# Side-chain replacements in a minibinder against a Staphylococcus xylosus protein

A phenylalanine on one of the target's helices lay at the heart of this site, surrounded by nonpolar side chains from an 85-residue minibinder. The target was a substrate-binding domain-containing protein from Staphylococcus xylosus. All structures and outcomes here were computed, not measured.

Target sequence: MKEKIYVVSKPPIDITDLPHLPRIYYNTDTSLNKLIDDWWIGKFIEPPSITINADNMETSKEFVQNGLGFSILPGILLRDDDNLSKIPCLDQQGNYIIRNTHMILKEQYLNNTVVRAFYNFMKEVNLEF

Starting binder: SNNLNLLSVEIEFDEDGRVVAIRFSIFLGGRIRYYALDIDYSNGEMKVTLYQFPSRGSDEVLLKREADSMDEMLAIMRKVFKEQN

The predicted pose of the binder on its target:
């Protein structure tokens, strides 16, 4: 699954101000953390001002909805009727930052029958649900 | 748009290259859900156990299911995901 990453806030914000605005952080997997961190480092000299550390991205979204800061969230969590400002994260070439939800796999792992069965099943349920 | 999305996967192998654990999370039914599959080969046969946890890194078990094959476990997981959707 490929999805866009957004800076999310209530109310709308100027993206150039982000290092000075309260960021709501959340616990997530290493690949998403790296994707967001790399985007930040490529865009800003200053580190983010992290004021809240949420247990998960759903809780982070709730804090954004209550006006406690901005968060950087994958598009799967976002609805058009959330009443939230959404600014897509762009790389230096103006391309969308894309979250790839494929497993982090070395090619040797794909030859394992258990791994293939799990991966094929997850693709099937992604399409069914 | 899909209501079930795989978010993270970590796979653990034994010395012989066999899978002994798959730790994964999904977005399902409006929230992130955390699971682990443990695979035991001690009796010369595969036994697969599914665990669900309330959060990443928790040792509290919300759900436990056992199967004697990967195919059987995948059928169980489909039912669990339908119930939690």
């Amino acid at each position: 699954m490929k999805e866009k990453i957004y800076v999310v806030s209530k109310p709308p914000i100027d993206i150039t101000d982000l290092p000075h605005l309260p960021r709501i952080y959340y616990n997530t997997d290493t690949s998403l953390n790296k994707l967001i961190d790399d985007w930040w480092i490529g865009k800003f000299i200053e580190p983010p001002s992290i004021t809240i550390n949420a247990d998960n991205m759903e809780t982070s979204k709730e804090f954004v909805q209550n006006g406690l800061g901005f968060s950087i969230l994958p598009g799967i969590l976002l609805r058009d009727d959330d009443n939230l400002s959404k600014i897509p994260c762009l790389d230096q070439q103006g391309n969308y930052i894309i979250r790839n939800t494929h497993m982090i796999l070395k090619e040797q792992y794909l030859n394992n029958t258990v791994v293939r069965a799990f991966y094929n099943f997850m693709k099937e349920v992604n399409l069914e649900f | 748009s899909n209501n079930l999305n795989l978010l993270s996967v970590e796979i653990e192998f034994d010395e012989d290259g066999r899978v002994v654990a798959i730790r994964f999370s999904i977005f399902l039914g409006g929230r992130i859900r955390y699971y682990a599959l443990d695979i035991d080969y001690s009796n010369g046969e595969m036994k697969v156990t599914l665990y669900q946890f309330p959060s990443r890194g928790s040792d509290e078990v919300l759900l436990k299911r056992e199967a004697d094959s990967m195919d059987e476990m995948l059928a169980i997981m489909r039912k669990v995901f339908k119930e939690q959707n």

That phenylalanine was target Phe118. Each trial was compared with the reference, meaning the best design so far, beginning with the starting binder.

1. When Leu7Tyr + Arg56Tyr was introduced, the predicted complex was tighter. On the binder's first strand, Leu7 had only grazed target Arg99. Tyr7 hydrogen-bonded to target Glu3 and Arg99 and lay against Ile76 and Thr101, its ring and hydroxyl plausibly suiting this partly polar patch. The binder's loop residue 56 stayed against target Thr28 and Asp29 but lost a hydrogen bond. Both replacements entered the reference.

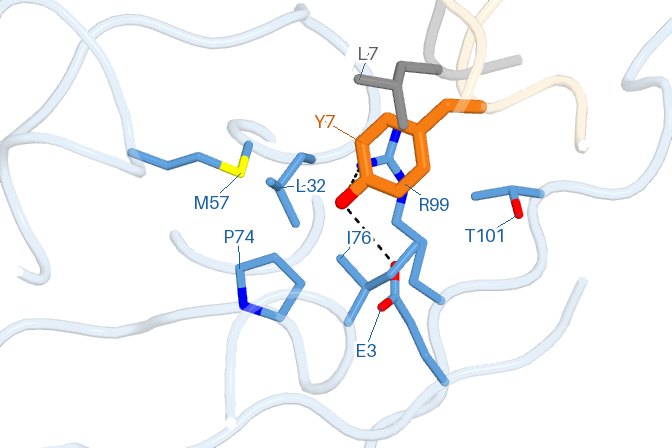
Leu7Tyr, with the old side chain gray, the new one orange, and target residues including Glu3, Ile76 and Arg99 blue. Only one of the repeated predictions is pictured each time, with dashes for its possible hydrogen bonds; the discussion ignores those that don't recur across predictions.

2. The Ile11Val + Phe81Leu change was neutral for predicted binding. Strand residue Val11 still met target Val115 and added Tyr109, while helix residue Leu81 kept target Phe121 and Phe129. Smaller nonpolar side chains apparently sufficed, but neither was adopted.

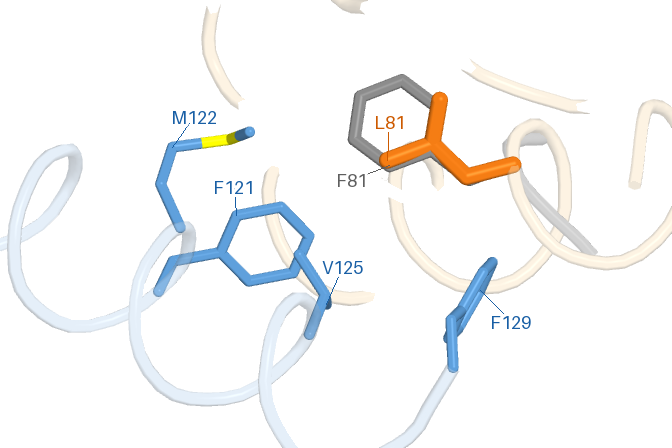
Phe81Leu beside target Phe121, Met122, Val125 and Phe129.

3. Consider Tyr7His + Tyr34Phe + Arg78Asp. It hurt predicted binding and was dropped. His7 kept hydrogen bonds to target Arg99 but no longer reached Glu3, and Phe34 lost a marginal contact with target Glu58. On the binder's helix, Asp78 gave up salt bridges to target Glu124 and Glu128, bringing negative charge to an acidic patch. Either position 7 or 78 could explain the decline.

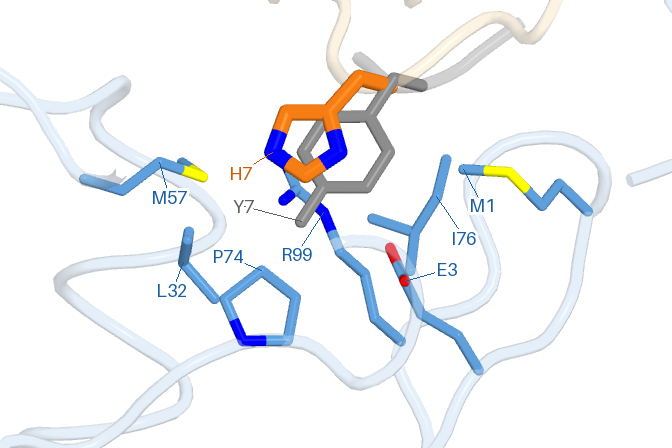
Tyr7His among target Glu3, Pro74, Ile76 and Arg99.

4. The Ser8Gln + Phe24Tyr + Lys82Arg variant was predicted to bind worse and was set aside. The three positions kept their respective target partners, Asp29, Phe118 and Phe129, and Tyr24 added target Met122. Its hydroxyl may have suited those oily surroundings poorly, and the binder's Asn3 and Leu4 also lost hydrogen bonds.

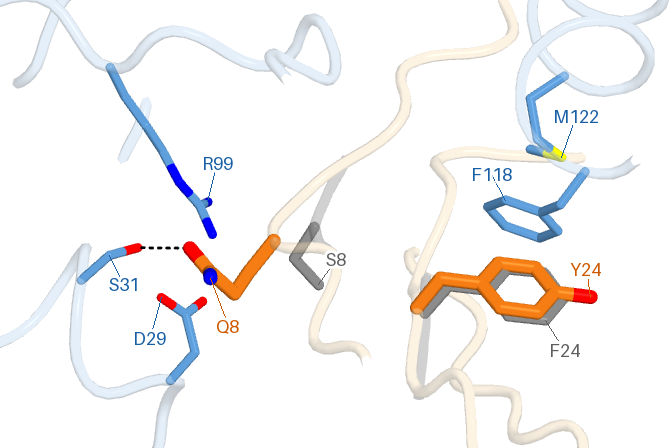
Ser8Gln + Phe24Tyr with target Asp29, Phe118 and Met122.

5. Against the reference, Leu6Glu + Leu74Tyr lost heavily on predicted binding and was discarded. Leu6 had rested on target Met122, and Leu74 on target Ala117 and Phe121. The variant could not be placed reliably, so its contacts were unknown. Either a charge or a bulkier ring could have disrupted this nonpolar packing.

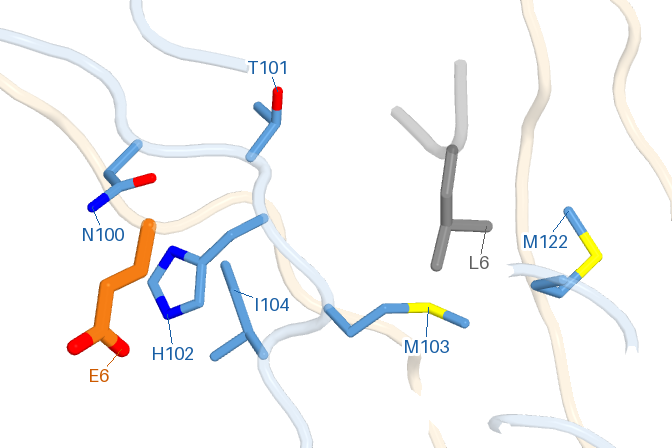
Leu6Glu, overlaid on the reference's pose, near target Thr101, Met103 and Met122.

6. Under Tyr41Met + Lys82Leu, the computed affinity did not move appreciably, and the reference stood. Loop residue 41 lost only a faint contact with target Val114, while Leu82 leaned on target Phe129 as the lysine had.

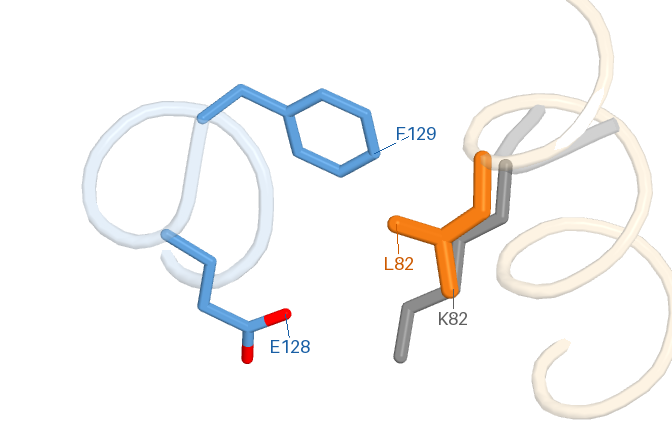
Lys82Leu beside target Glu128 and Phe129.

7. When Ile11Pro + Val20Thr + Phe27Tyr was introduced, the modelled complex was tighter. Pro11 traded target Val115 for Leu105 and Tyr109. Proline often disrupts strands, but here its compact ring may have fitted the nonpolar surface. Binder residue 20 still had no lasting contact, and residue 27 stayed on target Ile76. All three were carried forward, their separate contributions unresolved.

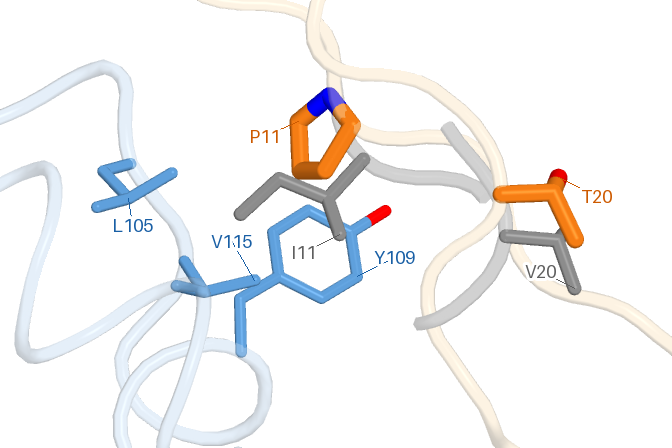
Ile11Pro + Val20Thr with target Leu105, Tyr109 and Val115.

8. The Leu4Met + Tyr27Trp change was predicted to be neutral for binding and was not kept. Loop residue Met4 added target Met122 to the leucine's contacts, while the larger Trp27 found no partner beyond target Ile76.

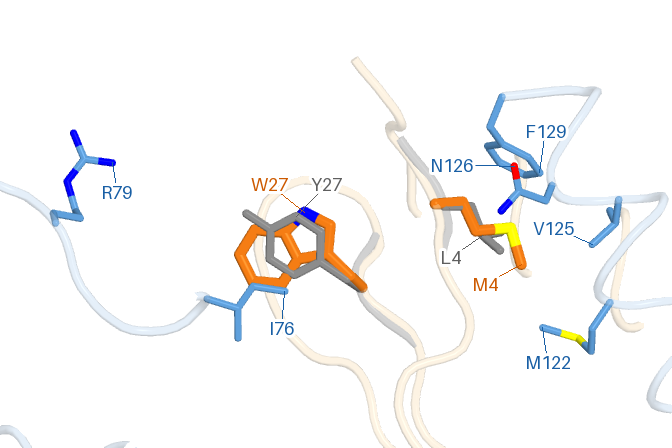
Leu4Met + Tyr27Trp with target Ile76, Met122, Val125 and Phe129.

9. Consider Leu28Phe + Lys82Met. It left predicted binding about the same, so the reference stayed. Both positions still touched target Phe129. Met82 gave up the lysine's salt bridge and hydrogen bond to target Glu128, suggesting that these were dispensable.

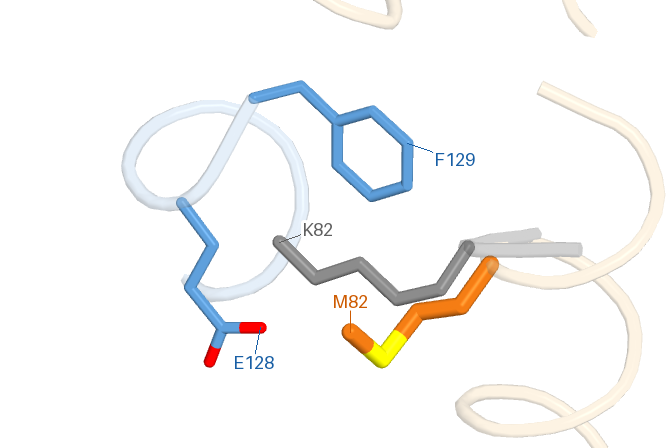
Lys82Met beside target Glu128 and Phe129.

10. The Asn3Lys + Asn5Ile variant was predicted to bind better and became the reference. Lys3 largely withdrew from target Phe129, and Ile5 kept target Met1 but lost a hydrogen bond to Asn126. These local contacts did not explain the gain. Isoleucine's preference for strands may have helped, as may the renewed contacts of binder Ile32 with target Met57 and Glu58.

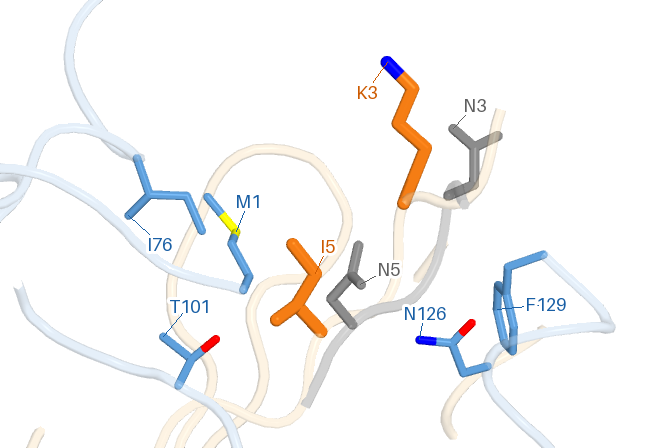
Asn3Lys + Asn5Ile with target Met1, Asn126 and Phe129.

11. Against the reference, Val9Ala + Ile39Phe lost on predicted binding and was dropped. On the first strand, Val9 had nestled against target Leu105 and Phe118, which alanine scarcely reached. On the third, Phe39 made firmer contact with target Val114, apparently without compensating.

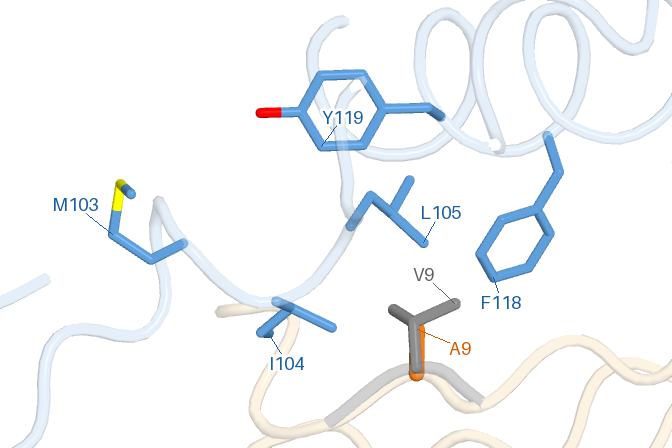
Val9Ala near target Ile104, Leu105 and Phe118.

12. Under Ser55Gly + Gly57Tyr, the predicted affinity held roughly steady. Gly55 only skimmed target Asp55 and Asn56, as serine had, while Tyr57 gained contact with target Asn27. Extra packing from this loop seemed to offer little, and neither replacement was retained.

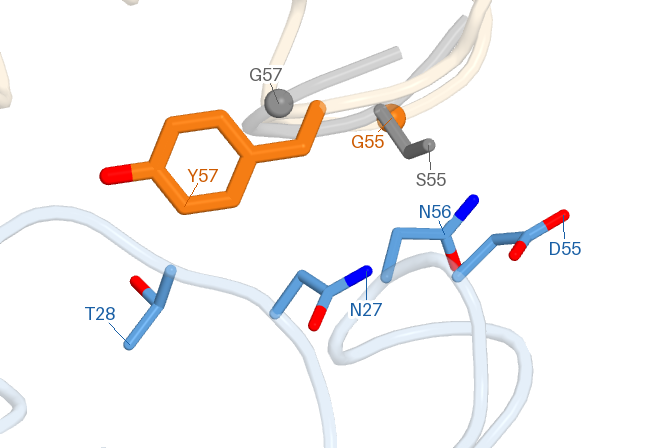
Ser55Gly + Gly57Tyr with target Asn27, Thr28, Asp55 and Asn56.

13. When Tyr7Leu + Tyr56Arg was introduced, the predicted complex was far weaker, so both tyrosines stayed. In this reversal of trial 1, Arg56 recovered its hydrogen bond to target Thr28, but Leu7 lost the bonds to target Glu3 and Arg99 and most of the packing. That pointed to position 7, although the two replacements were never separated.

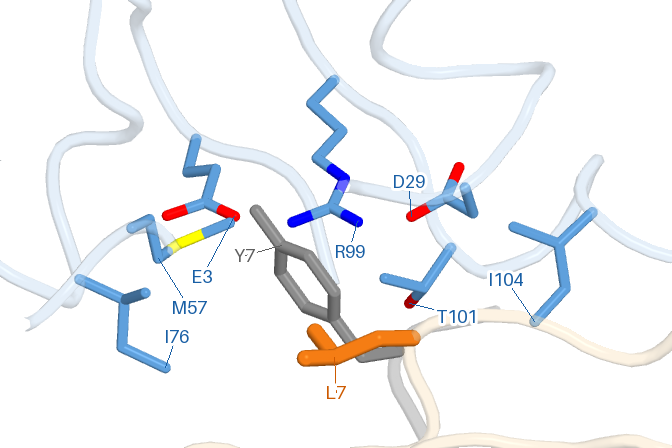
Tyr7Leu among target Glu3, Ile76, Arg99 and Thr101.

14. The Leu6Met + Arg78Leu change severely hurt predicted binding and was rejected. Leu6 had sat against target Phe118 and Met122, while Arg78 lay along target Phe121 and Val125 and paired with Glu128. No dependable arrangement emerged for the variant. Losing the branched shape at position 6, the charge at 78, or both could have been responsible.

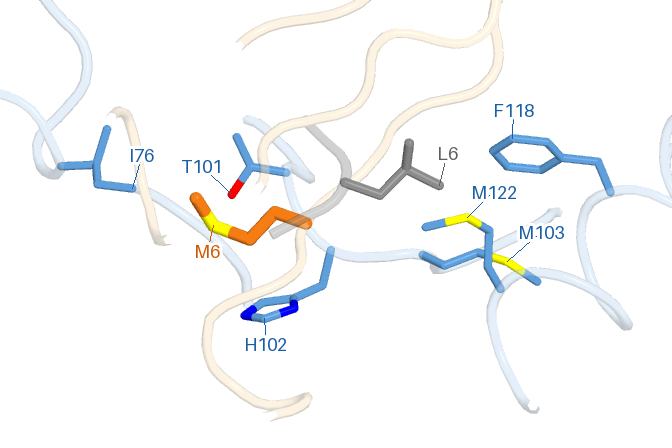
Leu6Met near target Met103, Phe118 and Met122.

15. Consider Leu37Phe + Ile39Phe. It made little difference to predicted binding and was not adopted. Phe37 kept target Phe118 and Phe39 pressed on target Val114, while binder Ile22 lost its contact with target Phe118. Ile39Phe being tolerated here cast suspicion on Val9Ala in trial 11.

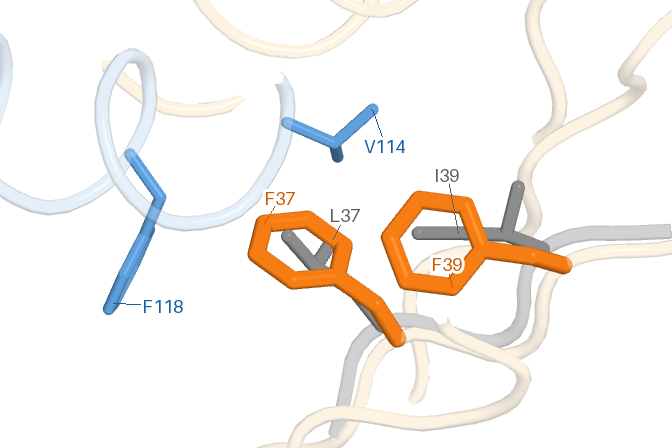
Leu37Phe + Ile39Phe beside target Val114 and Phe118.

16. The Val9Ala + Ser42Lys + Gln84Leu variant was predicted to bind worse and was not kept. Ala9 held target Leu105 but lost Phe118. Binder positions 42 and 84 had no lasting target contact before or after, again implicating the shortened side chain at position 9.

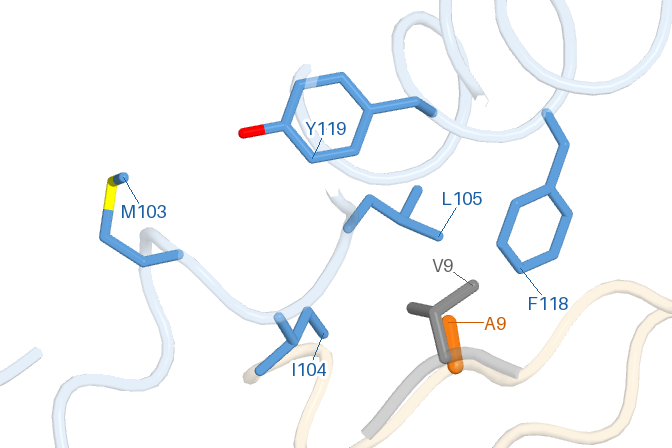
Val9Ala with target Leu105, Phe118 and Tyr119.

The best design was the reference from trial 10, predicted to bind far better than the start, with a confidently modelled interface. It carried Asn3Lys + Asn5Ile + Leu7Tyr + Ile11Pro + Val20Thr + Phe27Tyr + Arg56Tyr.

Final binder: SNKLILYSVEPEFDEDGRVTAIRFSIYLGGRIRYYALDIDYSNGEMKVTLYQFPSYGSDEVLLKREADSMDEMLAIMRKVFKEQN

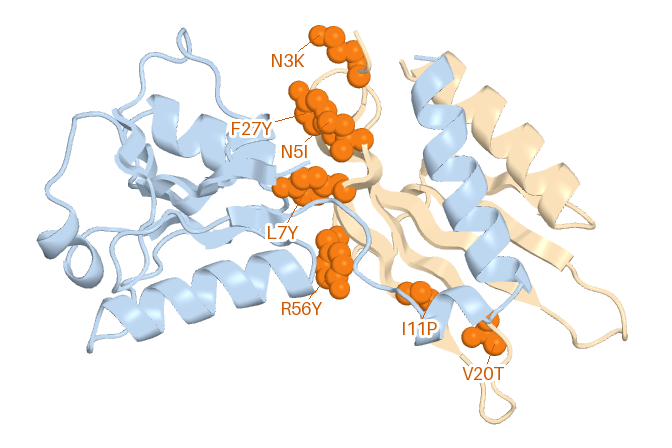
The final complex, with the target pale blue, the binder pale orange, and side chains that differ from the start as orange spheres.

Since replacements always came in groups, what this target wants at each position remained an inference. The predictions favored a nonpolar face over target Phe118, Phe121 and Met122, built from binder Leu6, Val9, Phe24, Leu74 and their neighbours. They also favored a tyrosine at binder position 7, reaching target Glu3 and Arg99, and an arginine at 78, pairing with target Glu128. Binder Ile5 and Pro11 belonged to favorable combinations, while positions 4, 28, 37, 81 and 82 tolerated nonpolar alternatives. The designs to avoid, by these predictions, were those that shortened Tyr7 or Val9, replaced Leu6 or Arg78, or put hydroxyl-bearing rings at positions 24 or 74 in the binder's nonpolar face.